Side-chain substitutions in a nanobody against a DUF5678 domain-containing protein

The starting design is a 121-residue nanobody (VHH), modelled with its CDR2 and CDR3 loops against a DUF5678 domain-containing protein from Sulfolobales. Every structure and binding outcome here is a prediction, with no experimental measurement behind it.

Target sequence: MPESLVVKDPKYLGKFIAVDEDFNIIGYADSREELERELARKGYSITDYDIIYVPKSLKKDSESQ

Starting design: QVQLVESGGGLVQAGGSLRLSCAASGFTFSLSTMGWYRQAPGKQRELVAAISASGNTLYADFVKGRFTISRGNAKNTVYLQMNSLSVEDTAVYYCATKSLAIETPFAFNYWGQGTQVTVSS

Predicted structure:
């Protein structure tokens, strides 16, 4: 699973994003837990997506996780 | 039987470019998610780039716009164009895919043998 990803839209910077099988962003939030709650409320199963953190700056310290 | 065969690696000077290819067989390539991973000695394997069946792409943050993933469905091949290479890009690069029944985006379970990329200063 990816540690961090490059995204084009600046609204995702510093956020957690949920990505589906076709790489669509189906949600974002300030925390993983908040995002999981929102997606469960919308009817998503945990197997429908992966959650990825989008760093606010592209620093290398997140690469090593 | 799924086969993934990487090629195009080699020795290149810092600032240089390489294009990696991964020839795929044994599955319905046009319906499959494809990915490139890399592993440097003593480090964990890490995602570089991925491309969905419909052509949507994702890149790791360390790529910083230098690499481009693409697919040629007519040739059953996925590519990684690598520009502005630095010594930190030195690694074995692996092509990957997952079974169509797996809905989780990054749960890759089929891997190639890898191709070595070495960047010298």

Residues are numbered sequentially along each chain, not by an antibody scheme. The binder's T33, A50, S52 and L58 gather around target F23, while its S52, S54 and N56 hydrogen-bond to target D22. In CDR3, binder residues 103 to 106 lie along a surface that includes the target's acidic D20, E21, D48 and D50. Off to the side, binder L47, Y59 and D61 meet the target's N-terminal stretch. Each variant is made from, and compared with, the incumbent, meaning the best design so far.

1. Binder K98 forms a salt bridge with target E21, and binder F106 rests against target P2, F23, D50 and I52. What is the expected effect of K to S at position 98 together with F to L at position 106? The pair is expected to diminish binding, so the starting design stays. The variant cannot be placed reliably on the target. Losing the charge pair or the aromatic ring could each be costly, and their effects cannot be separated here.

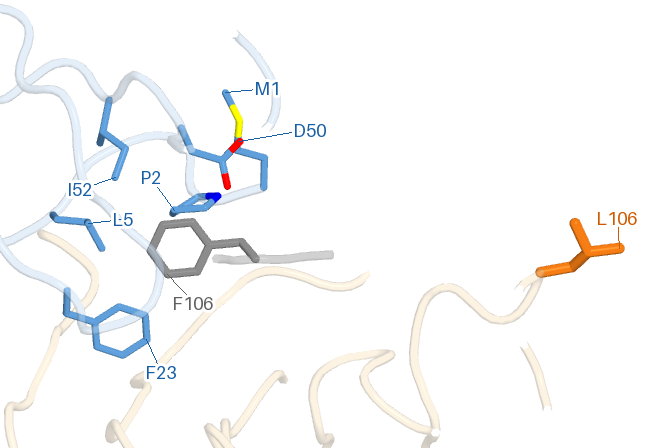
F to L at position 106, overlaid on the incumbent's pose, with the old side chain gray, the new one orange and target residues including F23, D50 and I52 blue. These views use one predicted model apiece and draw its polar contacts as dashes; the text counts only contacts that most of the models share.

2. Binder P105 nestles among target D20, E21, F23, Y49 and D50. Is predicted binding worse or better with P to R at position 105? Worse, and the proline is kept. No dependable model of the complex emerges. Although arginine complements the surrounding acids in charge, it is probably too long for this spot, and it gives up the restraint that proline places on the loop.

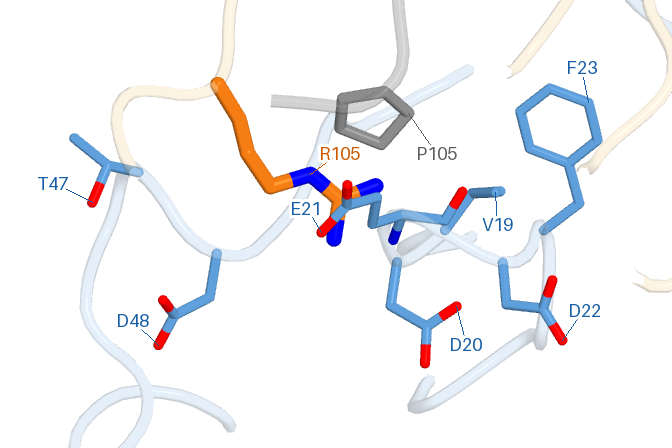
P to R at position 105, overlaid on the incumbent's pose near target D20, E21, D22 and F23.

3. Binder T104 hydrogen-bonds to the backbone of target T47. Does T to R at position 104 hurt or help modelled binding? It helps, and this variant becomes the incumbent. R104 lies against target T47 and D50, forming a backbone-to-backbone hydrogen bond with the former and a salt bridge with the latter. Elsewhere, binder N56 gains contact with target F23, and binder L58 loses contact with target L5. The likely benefit is a positive side chain long enough to reach the D50 carboxylate.

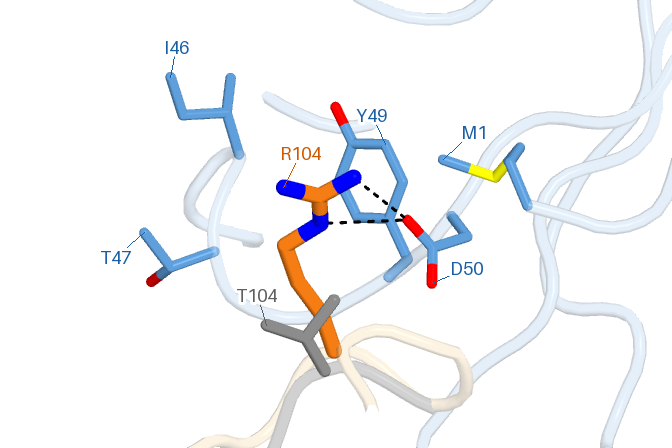
T to R at position 104, with target I46, T47, Y49 and D50.

4. In the incumbent, P105 also reaches target V19, and F106 touches target P2, L5, V19, F23, D50 and I52. How should P to H at position 105, combined with F to Y at position 106, affect binding? It is expected to diminish binding greatly, and neither substitution is kept. The bound arrangement is uncertain. A larger ring at 105 and an added hydroxyl at 106 may crowd a close-fitting patch, though either could be chiefly responsible.

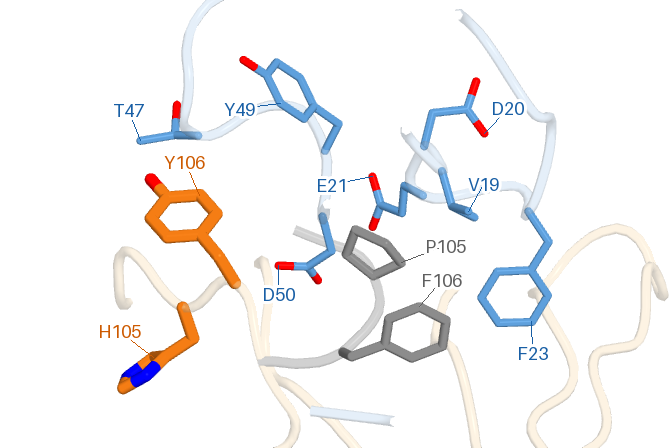
P to H at position 105 and F to Y at position 106, overlaid on the incumbent's pose near target V19, F23, Y49 and D50.

5. Binder N56 hydrogen-bonds to both the backbone and the side chain of target D22, and touches target F23. Is computed binding worse or better with N to S at position 56? Far worse, so N56 remains. The variant has no trustworthy placement from which to read contacts. Serine can also hydrogen-bond, but it is shorter and may not reach the target backbone as the asparagine amide does.

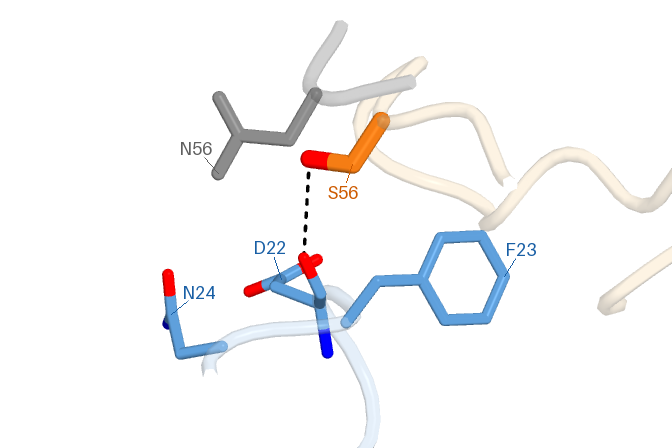
N to S at position 56, with target D22, F23 and N24.

6. Binder E103 sits close to target D48. Would you say that E to S at position 103 hurts or helps predicted binding? It helps, and S103 joins R104 in the new incumbent. The serine only grazes target E21, T47 and D48, and binder N56 loses its contact with target F23. Since the new side chain adds so little, the gain probably comes from removing the repulsion between neighbouring negative charges.

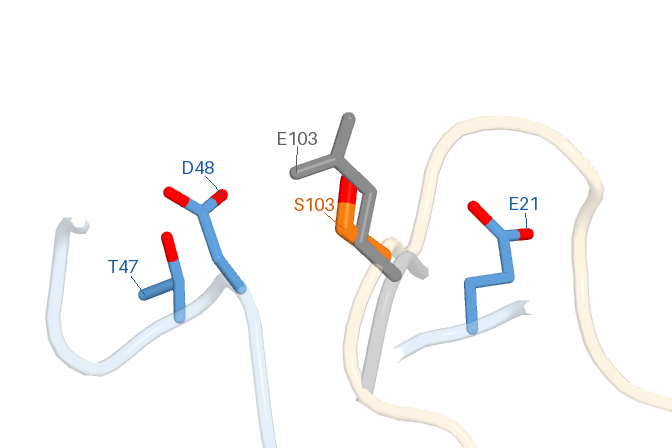
E to S at position 103, with target E21, T47 and D48.

7. Binder Y59 now makes only glancing contact with target S4, L5 and V6. What effect is expected from Y to V at position 59? Essentially none on predicted binding, and the incumbent stands. V59 leans on target V6 and shares a backbone hydrogen bond with it. Binder K64 also meets V6, and binder D61 gains a backbone hydrogen bond with target S4. These added contacts bring no clear benefit, which suggests that this edge of the interface contributes little.

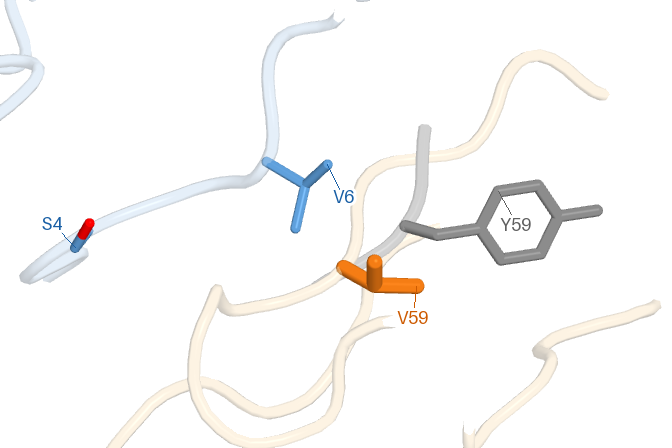
Y to V at position 59, with target S4 and V6.

8. Binder S54 hydrogen-bonds to target D22. Is modelled binding worse or better with S to K at position 54? Neither; it is about the same, so S54 is retained. K54 lies against D22 and forms a salt bridge with it, and binder D61 gains a backbone hydrogen bond with target S4. However, binder S52 and N56 lose their hydrogen bonds to the D22 side chain. The lysine seems to trade one way of engaging this aspartate for another.

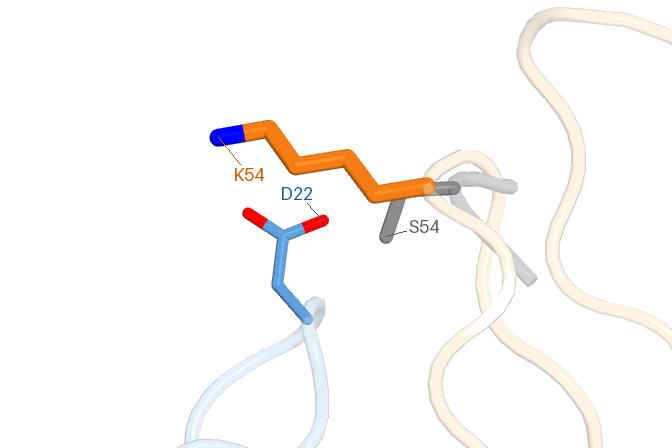
S to K at position 54, with target D22.

9. Binder F106 presses against target F23, D50 and I52, and its backbone hydrogen-bonds to D50. Does F to K at position 106 hurt or help? It is predicted to hurt binding badly, and the incumbent is unchanged. No reliable bound structure is obtained. Target F23 and I52 offer a nonpolar surface, and the nearby acid probably cannot compensate for putting a charged, flexible chain where a flat ring sat.

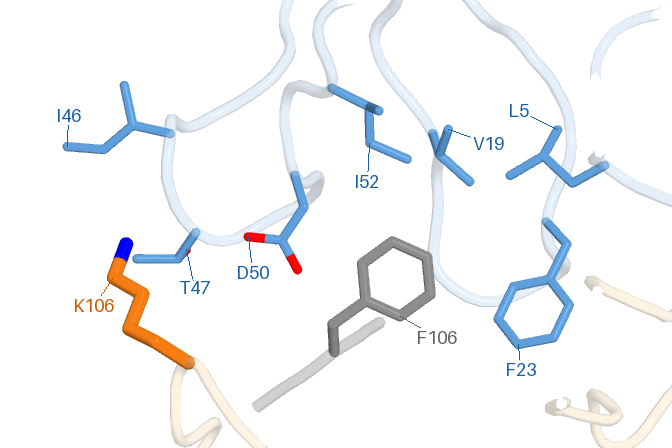
F to K at position 106, overlaid on the incumbent's pose near target V19, F23, D50 and I52.

10. Binder S52 touches target D22 and F23 and hydrogen-bonds to D22, while binder S103 just brushes target E21, T47 and D48. What is the expected effect of S to I at position 52 with S to K at position 103? The pair is expected to enhance binding, and both are carried forward alongside R104. I52 contacts D22 and F23 without the hydrogen bond, and K103 rests against D48. Binder S54 and N56 lose their bonds to the D22 side chain, and binder T33 no longer touches F23. Better nonpolar cover for F23 or a positive charge near D48 could explain the gain, but neither substitution is tested alone.

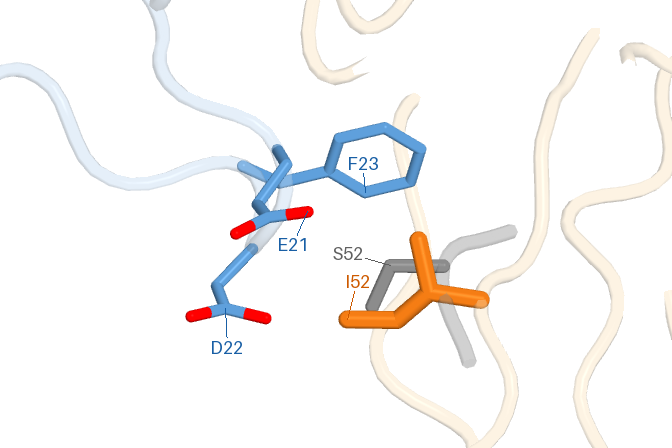
S to I at position 52, with target E21, D22 and F23.

11. Binder R104 lies along target T47 and D50 and forms a salt bridge with D50. Is predicted binding worse or better with R to H at position 104? Much worse, so the arginine stays. H104 still touches both residues, and it hydrogen-bonds to D50 and to the backbone of target Y49, but the salt bridge is gone. Histidine is mostly uncharged at neutral pH, which suggests that hydrogen bonds here are a poor replacement for a full positive charge.

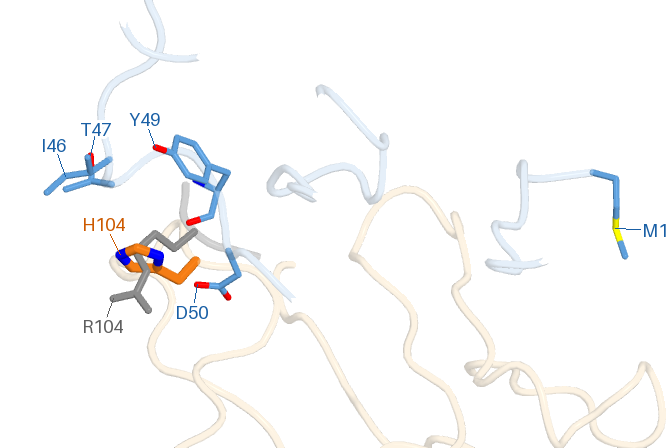
R to H at position 104, with target T47, Y49 and D50.

12. Binder Y59 skims target L5 and V6, while binder P105 fits among target V19, D20, E21, F23, Y49 and D50. Does Y to R at position 59, together with P to R at position 105, hurt or help computed binding? It hurts severely, and both are discarded. The model gives no firm placement. Arginine at 105 is already unfavorable alone in variant 2, making it the likelier cause, although a cost from position 59 cannot be excluded.

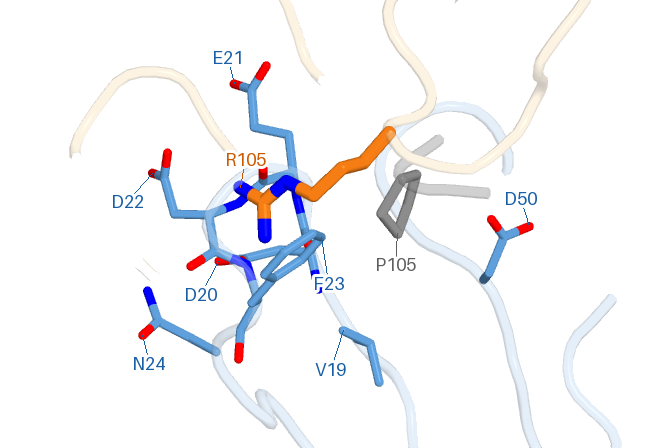
P to R at position 105, overlaid on the incumbent's pose near target D20, E21, F23 and D50.

13. The incumbent's F106 contacts target V19, F23, D50 and I52, with a hydrogen bond from its backbone to D50. What should F to W at position 106 do to binding? It is expected to diminish binding sharply, and phenylalanine is kept. W106 still touches V19, D50 and I52 and extends to target M1 and L5, but loses both the F23 contact and the backbone hydrogen bond. The larger ring apparently cannot sit the same way, so aromatic character alone seems insufficient.

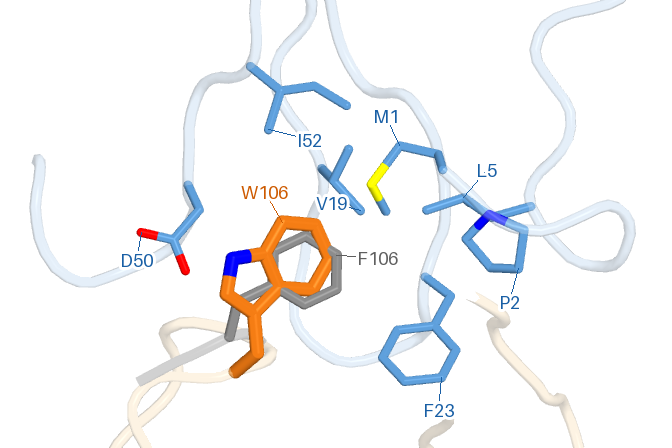
F to W at position 106, with target M1, L5, V19, F23, D50 and I52.

14. Binder R104 touches target T47 and pairs with D50, while binder P105 sits against the patch around target F23 and Y49. Is modelled binding worse or better with R to L at position 104 and P to Y at position 105? Far worse, leaving the incumbent in place. The new contacts cannot be read with confidence. Leucine cannot form the salt bridge, and tyrosine is much bulkier than proline, so either or both may be to blame.

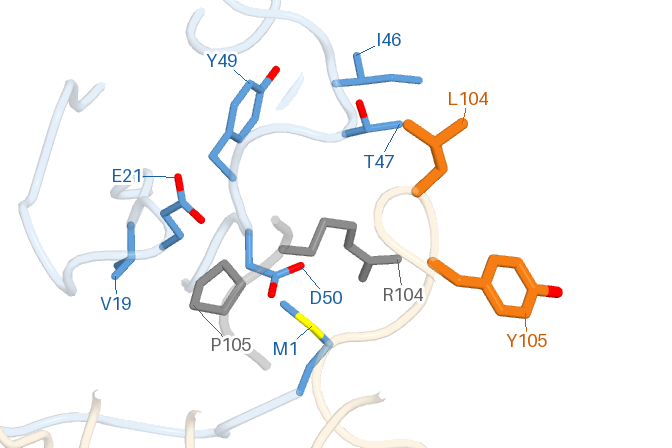
R to L at position 104 and P to Y at position 105, overlaid on the incumbent's pose near target E21, T47, Y49 and D50.

15. Binder K103 touches target D48, and binder R104 engages target T47 and D50. Would K to R at position 103, with R to N at position 104, hurt or help? The pair is predicted to hurt binding greatly and is not adopted. No convincing complex is modelled. Position 103 keeps its charge while position 104 loses it, so the missing salt bridge is the likelier explanation, in line with variant 11, though this pair does not isolate it.

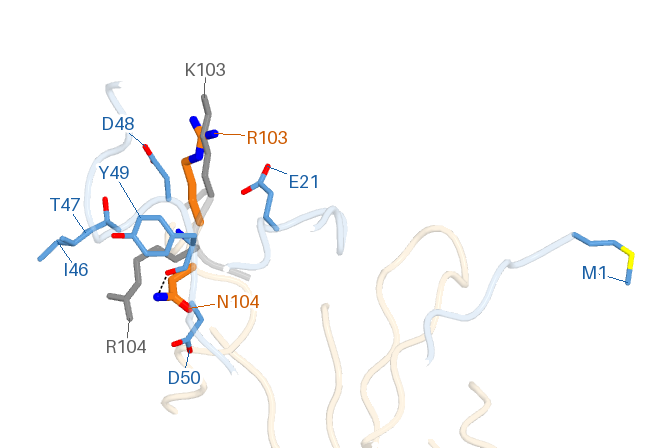
K to R at position 103 and R to N at position 104, with target T47, D48, Y49 and D50.

16. Binder K103 still rests against target D48. What is the expected effect of K to D at position 103? It is expected to diminish binding by a wide margin, and the lysine remains. The variant's position on the target is unresolved. Aspartate probably brings back repulsion with D48, which fits the predicted improvement when glutamate gives way to serine in variant 6.

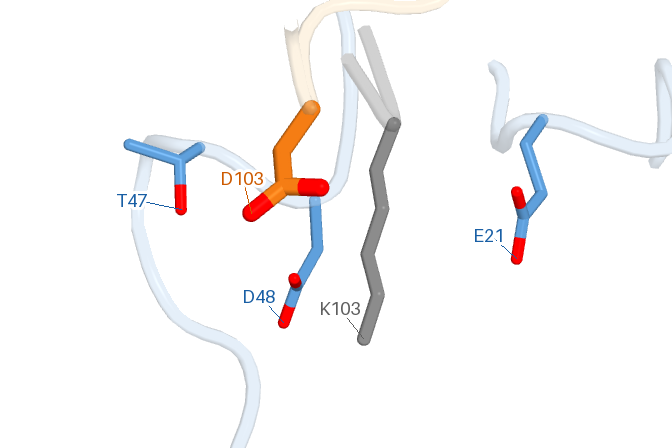
K to D at position 103, overlaid on the incumbent's pose near target E21, T47 and D48.

The best design of the series is variant 10, which differs from the start by S to I at position 52, E to K at position 103 and T to R at position 104. It is predicted to bind far better than the starting design, and its interface is modelled with moderate confidence.

Final design: QVQLVESGGGLVQAGGSLRLSCAASGFTFSLSTMGWYRQAPGKQRELVAAIIASGNTLYADFVKGRFTISRGNAKNTVYLQMNSLSVEDTAVYYCATKSLAIKRPFAFNYWGQGTQVTVSS

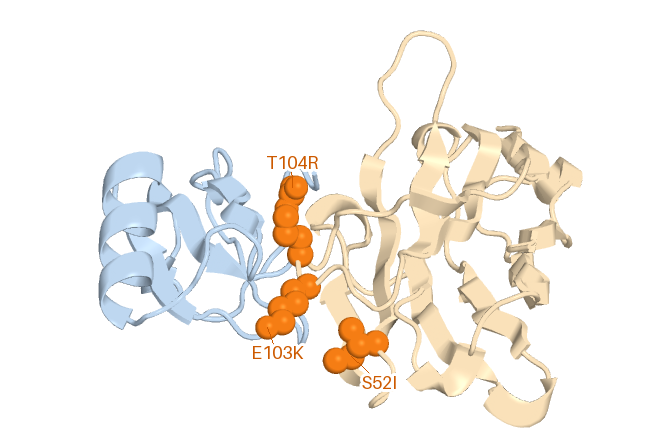
The whole final complex, with the target pale blue, the binder pale orange and the side chains that differ from the start as orange spheres.

Against this target, the predictions favor a CDR3 that combines positive charge with a close fit. Binder position 104 does best with arginine, which reaches target D50. Position 103, beside target D48, favors a nonacidic residue, with lysine in the best design. Compact P105 fits among target V19, D20, E21, F23, Y49 and D50, and F106 covers target V19, F23 and I52; every variant that replaces either has weaker predicted binding. In CDR2, the predictions favor keeping N56 for its hydrogen bond to the backbone of target D22, and the best design surrounds target F23 with nonpolar A50, I52 and L58.

The substitutions to avoid are those that put an acid at binder position 103, remove the charge at 104, add bulk at 105, introduce a charge or a larger ring at 106, or shorten N56. Lysine at 54 and valine at 59 make little predicted difference. Although the site is acidic, positive charge appears to pay only where it can approach an acid without disturbing the close fit of P105 and F106.